Mutations at the interface of a nanobody and a Campylobacteraceae cell division protein

The nanobody covers a helical, largely acidic surface of a cell division protein from Campylobacteraceae. Glutamates and aspartates there lie beside a few basic residues and the hydrophobic side chains of methionine, tyrosine, leucine and valine. All structures and binding effects described here come from computation and have yet to be tested by experiment.

Target sequence: MNQNEINDLMYEVSVLLEAVLYFAGVDKKYLRKAAEVYVEMIDEALDDKDLKGVDEVIEVVKFLKADHPEFFKK

Starting nanobody: EVQLVESGGGVVQPGGSLRLSCAASGFTSSSYSNYWYRQAAGIERELIASITSRGKIKYVDSVKGRFTISRDNSENTMYLQMNSLRAEDTGLYYCARKILSVEIGDRPVYLLFPYWGQGTLVTVSS

The predicted pose of the binder on its target:
């Protein structure tokens, strides 16, 4: 896989993460900040949890919502 | 472009202290989280301390109360102060930095993988 293909994949994952956060209730003005905090808290959110696949993402989003309710629409 | 360089490792007696430094360069405009890991011979690398971009600090229980992570934002340097060192603290110590976002062209990208330094060796022995 060349560097251009890697960059395209990274972008695709990034827009999908924003879409997940949007549909989880994140206000559009906070999407970039919420995505950055999501990435930052993955290790903390999943610590000592034996989760795999989509359950990892669900757990981090739950952790994000609990820790940063200000990103989310009422 | 991005580099992390650890320093401050060495040989120290049990009960002694060391201060590790991690100098970051090549990072432009992104939020960062910073980590210290260690690896003893024959075992997997262990996360021992972290500090988030918002300043939240965590330690693994085995170093809590003995080690302190800190950073100097003006010099883009992260530290690990290690006190009351024990033989089991012997190992190769790595700093890591997770870049939370970059731009590639005009596209924001969220990076899920840390950048690593080369490591600095700490030996605690009589």
């Amino acid at each position: 896989m060349n560097q251009n293909e890697i960059n395209d994949l990274m972008y695709e994952v990034s827009v999908l993460l924003e879409a997940v956060l949007y549909f989880a209730g994140v206000d559009k003005k906070y999407l970039r900040k919420a995505a950055e905090v999501y990435v930052e808290m993955i290790d903390e959110a999943l610590d000592d949890k034996d989760l795999k696949g989509v359950d990892e993402v669900i757990e981090v989003v739950k952790f994000l919502k609990a820790d940063h309710p200000e990103f989310f629409k009422k | 472009e991005v580099q992390l360089v650890e320093s401050g490792g060495g040989v120290v007696q049990p009960g002694g202290s060391l201060r590790l430094s991690c100098a970051a360069s090549g990072f432009t405009s992104s939020s960062y989280s910073n980590y210290w890991y260690r690896q003893a011979a024959g075992i997997e690398r262990e996360l021992i301390a972290s500090i988030t971009s918002r300043g939240k600090i965590k330690y693994v229980d085995s170093v809590k109360g003995r080690f302190t992570i800190s950073r100097d934002n003006s010099e883009n340097t992260m530290y690990l102060q290690m006190n009351s060192l024990r033989a089991e603290d012997t190992g190769l110590y790595y700093c890591a930095r997770k870049i939370l976002s970059v731009e590639i062209g005009d596209r924001p990208v969220y990076l899920l993988f840390p950048y690593w330094g080369q490591g600095t060796l700490v030996t605690v022995s009589s």

Residues are numbered sequentially along each chain, without an antibody numbering scheme. At the start, the binder's CDR3 loop covers target residues between N7 and E40, while CDR1 and CDR2 gather around target E40 and E44. Each candidate is made from, and compared with, the best design so far, called the parent.

Candidate 1 combines K56->N in CDR2 with R107->Y in CDR3 and is predicted to bind more weakly. In the parent, K56 forms a salt bridge with target E44, while R107 pairs with target D8 and rests against Y11. Neither replacement is charged, which may explain why the candidate has no reliable placement on the target.

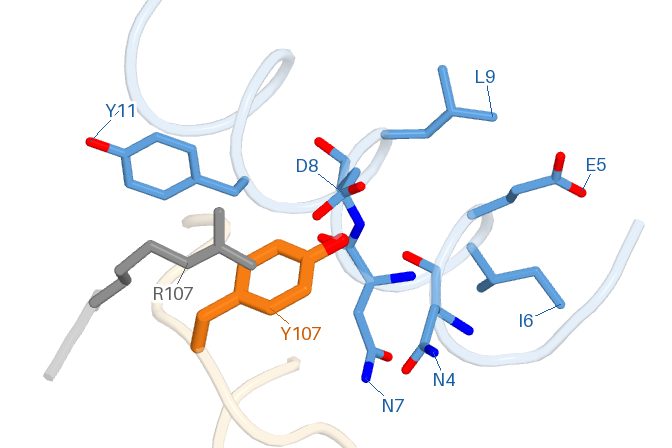
R107->Y overlaid on the parent's pose near target N7, D8 and Y11, with the old side chain gray, the new one orange and target residues blue. Here and below, any dashes link polar atoms that lie close in one sampled model; the text follows the consensus of the predictions, so the two can differ.

Candidate 2, with V109->I and L111->Y in CDR3, comes out behind in the prediction. Binder V109 lies against target M10 and Y11, and binder L111 only grazes M10 and V39. The larger side chains may crowd this patch, but their positions are too uncertain to tell.

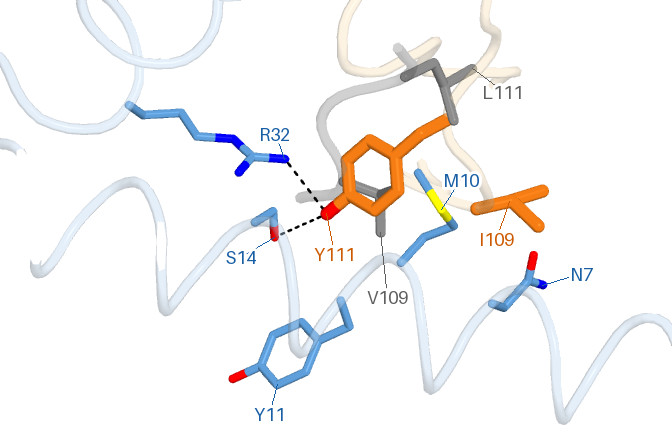
L111->Y and V109->I with target M10, Y11, S14 and R32.

Candidate 3 carries R107->Q and V109->W, and its predicted affinity is far lower. Glutamine cannot replace the salt bridge to target D8, and tryptophan is much bulkier than the valine beside target M10 and Y11. No dependable binding mode emerges, and either mutation could be responsible.

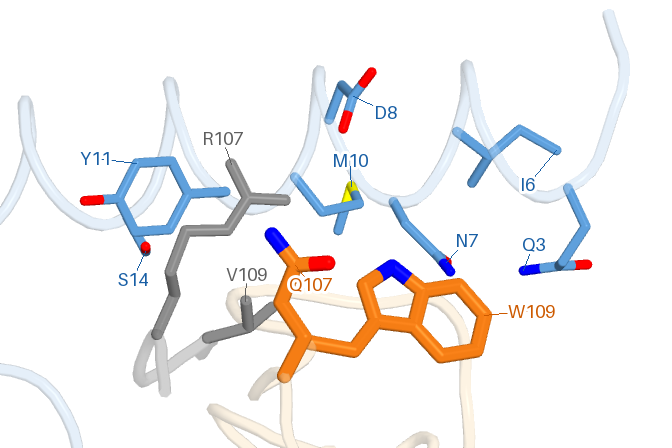
V109->W and R107->Q with target D8, M10 and Y11.

In candidate 4, the single CDR3 mutation P108->R is predicted to be helpful. The proline lay against target R32, whereas arginine brings a like charge near it, and binder E103 loses its salt bridge to R32. The local contacts do not explain the gain, although a new salt bridge from binder R54 to target E40 may contribute. This candidate becomes the parent.

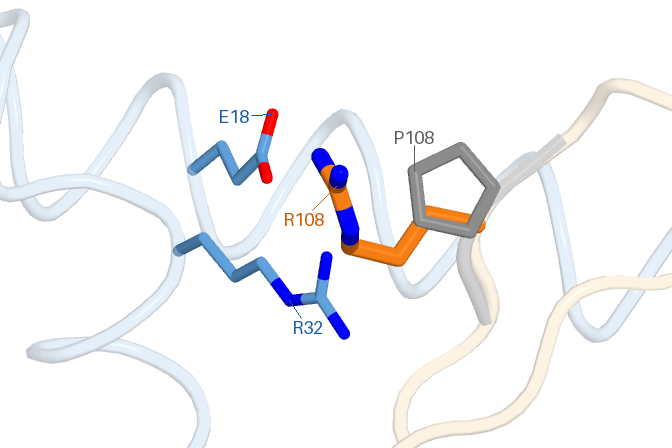
P108->R with target E18 and R32.

Candidate 5 introduces S53->G in CDR2 along with R107->G and falls far behind in the prediction. The parent's S53 hydrogen-bonds to target E40 through both backbone and side chain. The glycines remove that hydroxyl and the charge facing target D8, and may also loosen both loops. The complex cannot be modelled with confidence.

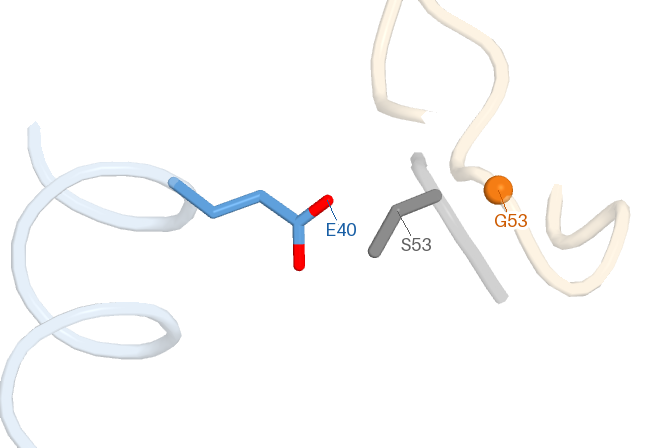
S53->G overlaid on the parent's pose beside target E40.

Candidate 6 makes the CDR1 mutation S33->K, which is predicted to be harmless but brings no gain. Where serine rested against target E40, lysine hydrogen-bonds to the E40 backbone and forms a salt bridge with target D43. Binder L47 also meets D43, but binder S53 loses its hydrogen bonds to E40. These changes appear to cancel, and the parent is kept.

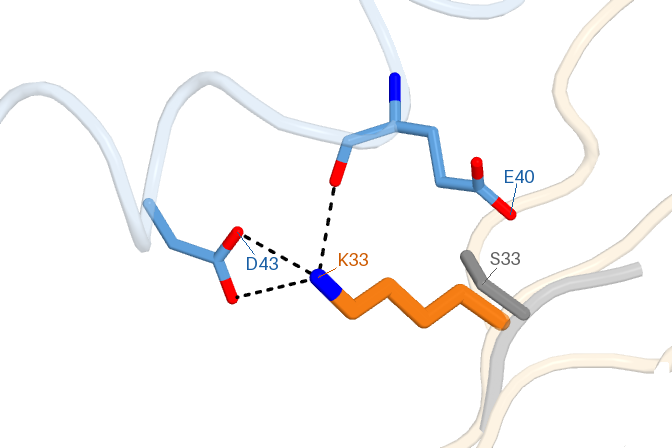
S33->K with target E40 and D43.

With R107->Y and V109->I, candidate 7 is predicted to bind much more weakly. The mutations remove the charge paired with target D8 and enlarge the side chain next to target M10. No reliable pose results, suggesting that extra hydrophobic surface here does not make up for the salt bridge.

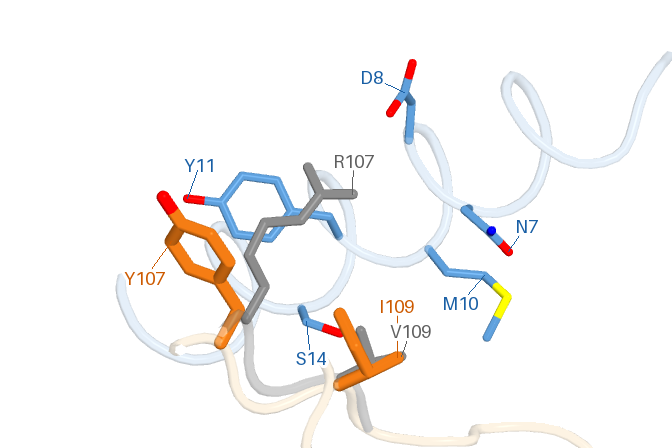
V109->I and R107->Y with target D8, M10 and Y11.

Candidate 8 pairs T52->E in CDR2 with Y110->A in CDR3, and predicted affinity is much lower. Binder Y110 lies across target S14, L17, E18, R32, A35 and E36, with hydrogen bonds to S14 and E18. Alanine gives up most of that surface, while binder E52 would put an acid where threonine touched target E40. Either could account for the lack of a settled pose.

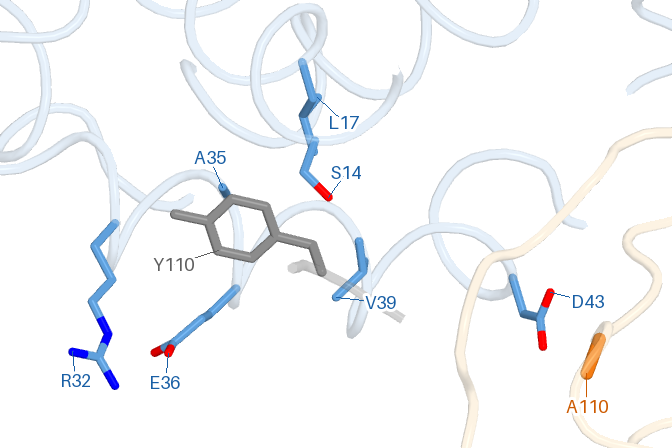
Y110->A overlaid on the parent's pose among target S14, L17, R32, A35 and E36.

The CDR2 mutations T52->H and S53->R in candidate 9 are together predicted to be very harmful. Both original residues are small and contact target E40. Although arginine could complement that acid, the binder has no clear placement, perhaps because the larger pair disturbs a close fit.

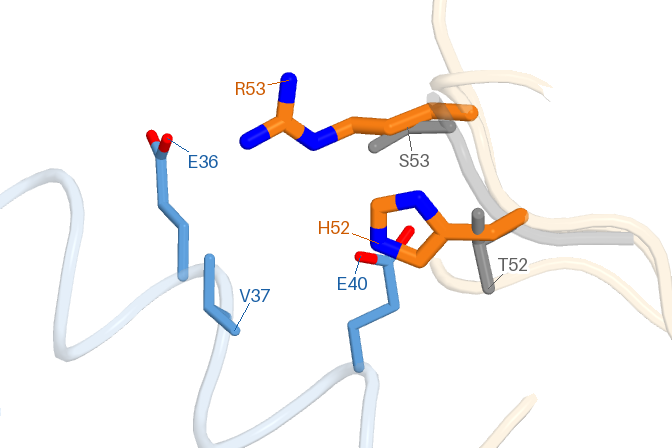
S53->R and T52->H overlaid on the parent's pose near target E36, V37 and E40.

Candidate 10, carrying S53->Y and R108->E, comes out far behind in the prediction. Glutamate might attract target R32, but that residue has acidic neighbours in E18 and E36. Tyrosine, meanwhile, replaces the serine bonded to target E40. The modelled geometry is unreliable, and the two effects cannot be separated.

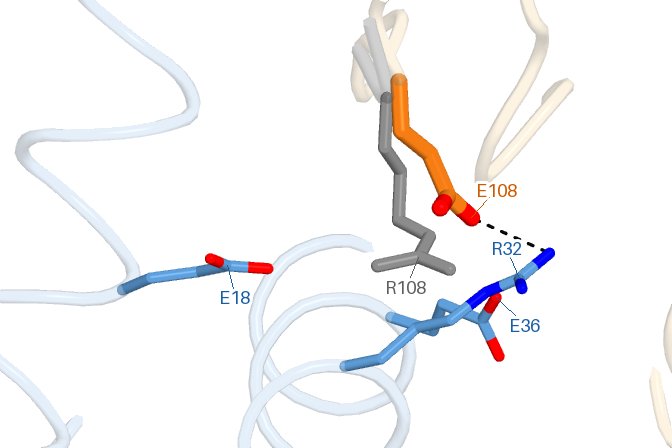
R108->E with target E18, R32 and E36.

Candidate 11 carries only R107->S and is predicted to bind far more weakly. Serine has neither the charge to pair with target D8 nor the length to lie along Y11, and no credible pose remains. This isolates R107 as important and suggests that its loss contributed to the earlier setbacks involving it.

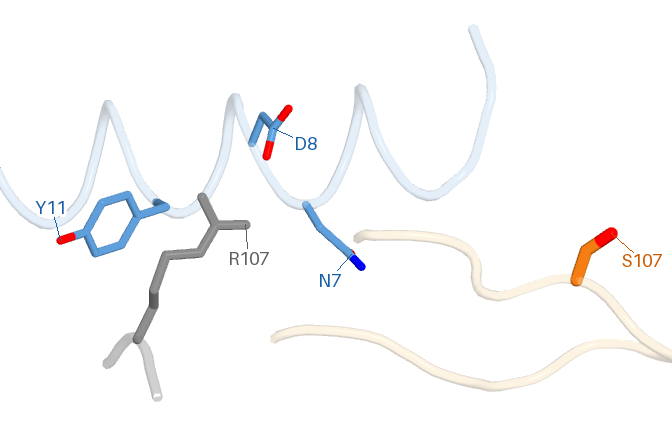
R107->S overlaid on the parent's pose near target N7, D8 and Y11.

For candidate 12, with R54->S in CDR2 and K98->L in CDR3, predicted affinity is far lower. The parent's R54 pairs with target E40, and its K98 hydrogen-bonds to the backbone of target V39. Removing both positive charges plausibly weakens attraction to the acidic surface, though the new pose is too uncertain to interpret.

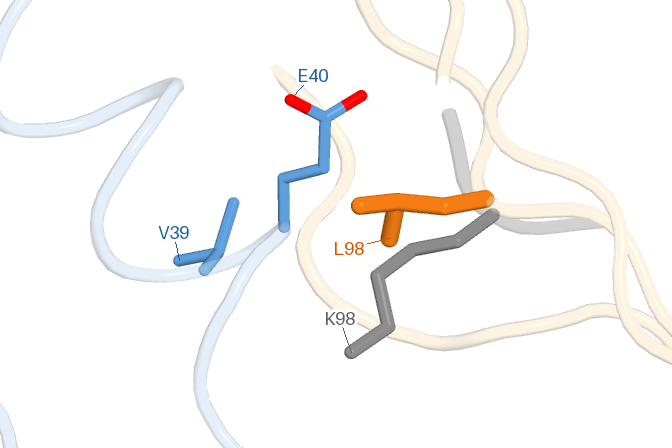
K98->L overlaid on the parent's pose beside target V39 and E40.

Candidate 13 combines Y32->H in CDR1 with L100->R in CDR3, a pairing predicted to be harmful. Binder Y32 had no stable contact, and histidine only brushes target E40. Leucine covered target E36, V39 and E40, whereas arginine keeps E36 and forms a salt bridge with E40 but leaves V39. Binder S33, Y35 and T52 gain hydrogen bonds, yet T52 and S53 lose their hold on E40. The new polar contacts apparently do not repay those displaced.

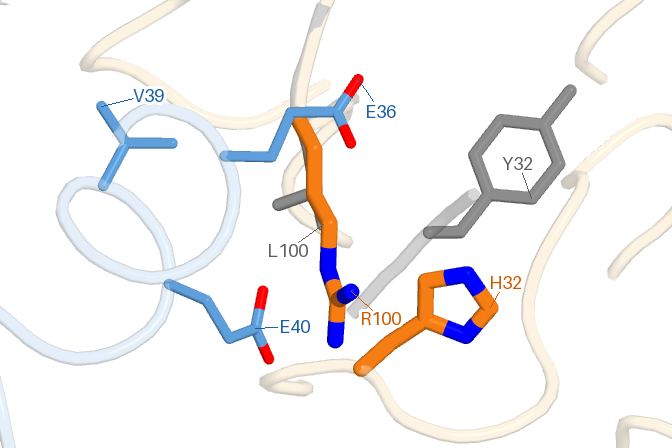
L100->R and Y32->H with target E36, V39 and E40.

With S53->W and L100->I, candidate 14 is predicted to bind more weakly. Tryptophan lies against target V37 and E40 but lacks the serine's hydrogen bonds, and isoleucine keeps target E36 and E40 while losing V39. Either loss may matter, and both echo the previous candidate.

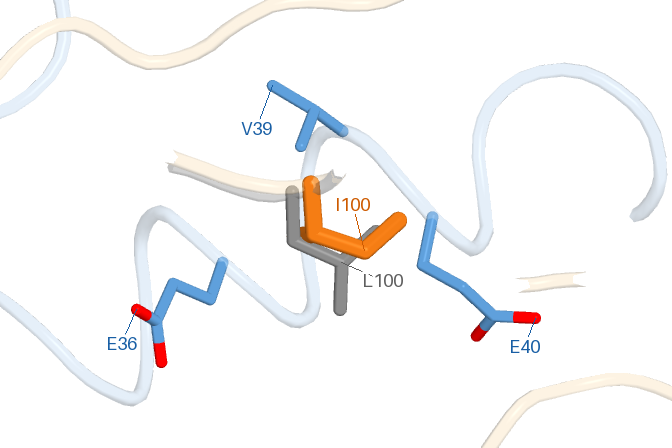
L100->I with target E36, V39 and E40.

Candidate 15 joins S33->K with L100->P and comes out ahead in the prediction. Binder K33 trades contact with target E40 for a salt bridge to D43, while proline keeps the leucine's contacts with target E36 and V39 but not E40. Binder R54 moves from E40 to pair with target E44 and D67, as binder T52 leaves E40 and K58 loses its salt bridge to E44. Since S33->K alone changed little, the gain probably needs proline, which may stiffen CDR3 or act jointly with the lysine. Both mutations enter the parent.

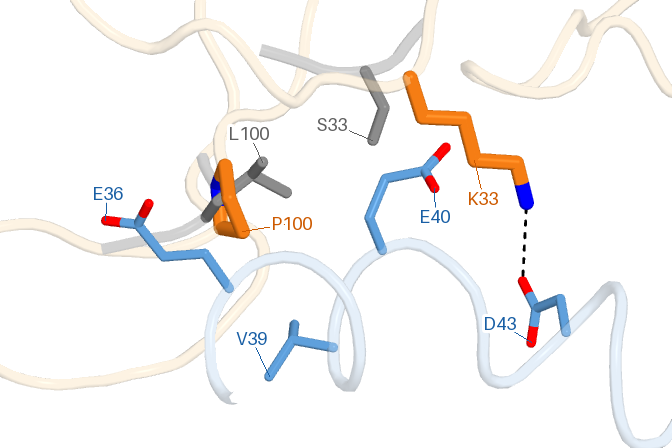
L100->P and S33->K with target E36, V39, E40 and D43.

In candidate 16, R54->L and L111->I leave predicted affinity about the same. Leucine gives up the arginine's contacts with target E44, F63 and D67, and I111 touches target M10 more lightly than L111 did. Binder K33 and S53 lose their bonds to target D43 and E40, while binder P100 and V109 gain contact with E40 and Y11, respectively. The contacts do not readily explain why so many losses cost so little. The parent is retained.

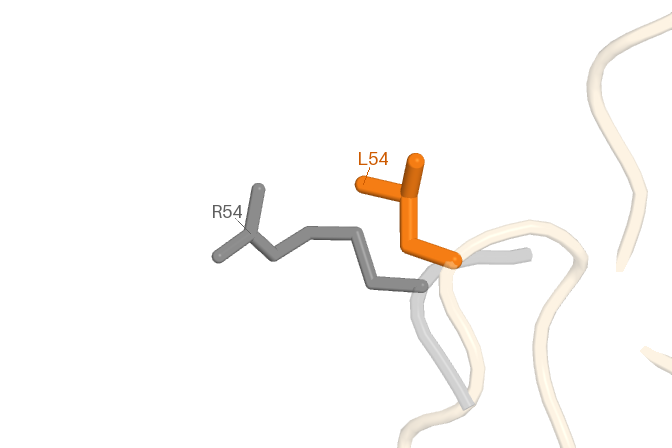
R54->L with the parent overlaid on the new pose and no target residue near enough to draw.

Candidate 17 carries R54->S and K56->H and is predicted to bind more tightly. The lysine touched target E44 and paired with D47, whereas histidine settles against target E44, F63 and D67, the patch R54 occupied, and hydrogen-bonds to D67. Binder S54 hydrogen-bonds to target H68. Binder K33 gains a bond to the E40 backbone and a salt bridge with E44, which binder T52 now also touches. A small residue at 54 may make room for the ring at 56, but neither mutation is tested alone. Both are carried forward.

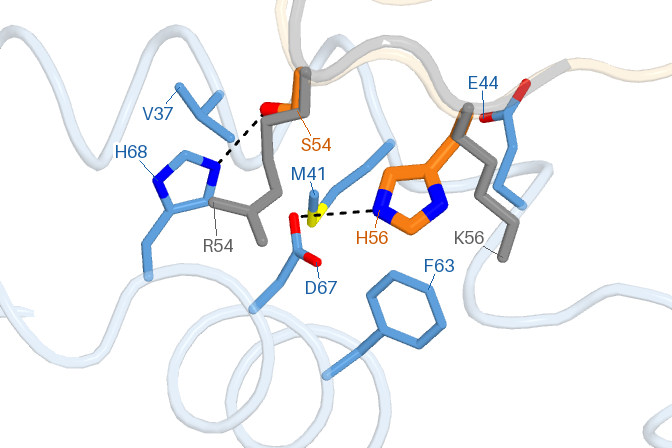
R54->S and K56->H, with the parent overlaid on the new pose, near target E44, F63, D67 and H68.

Candidate 18, with S31->D in CDR1 and V109->I, comes out behind in the prediction. Serine hydrogen-bonded to target E40, and aspartate instead sets a like charge beside it. The pose shifts, and binder K33 loses its contacts with E40 and E44. Binder I109 adds target Y11 to its contact with M10, and binder Y110 gains L17, but repulsion near E40 may outweigh this packing.

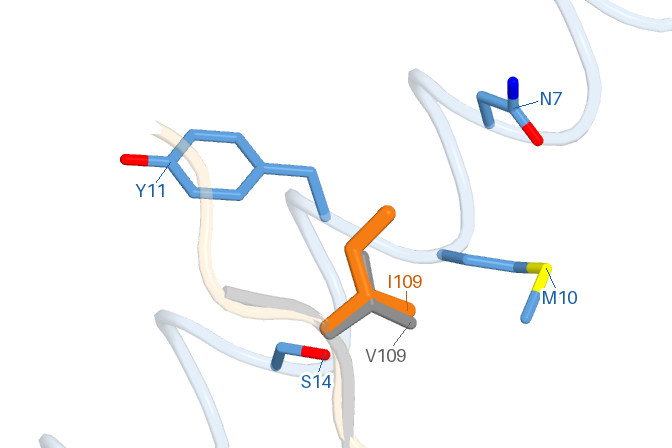
V109->I with target N7, M10, Y11 and S14.

The best design overall is candidate 17, which carries S33->K, R54->S, K56->H, L100->P and P108->R. It is predicted to bind far more tightly than the starting nanobody, and its interface is modelled with confidence.

Final nanobody: EVQLVESGGGVVQPGGSLRLSCAASGFTSSSYKNYWYRQAAGIERELIASITSSGHIKYVDSVKGRFTISRDNSENTMYLQMNSLRAEDTGLYYCARKIPSVEIGDRRVYLLFPYWGQGTLVTVSS

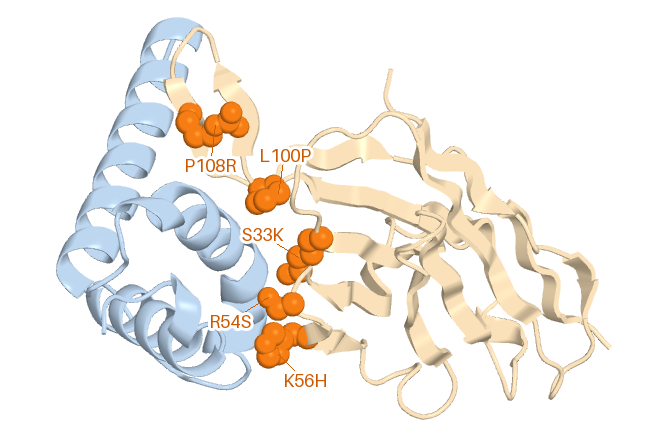
The final complex, with the target pale blue, the binder pale orange and side chains that differ from the start as orange spheres.

In CDR3, the predictions favor keeping arginine at 107, where it pairs with target D8 and lies along Y11. They are also consistent with a need for tyrosine at 110, spanning the surface between target S14, E18 and E36, and for modest hydrophobic residues at 109, 111 and 112 against target M10 and V39. Arginine is favored at 108 despite the nearby like charge, and proline at 100 in combination with binder K33.

In CDR1 and CDR2, the predictions favor small hydroxyl residues at 31, 52 and 53 around target E40, with lysines at 33 and 58 facing target E44 and D47. Serine at 54 together with histidine at 56 suits the patch formed by target F63, D67 and H68.

The clearest change to avoid is replacing binder R107. Acids near target E40, bulky residues at binder 53, enlargement of V109 and truncation of Y110 also accompany weaker predicted binding, although each is seen only alongside another mutation. A new salt bridge on this acidic surface does not by itself assure a predicted gain, especially when it displaces existing hydrogen bonds.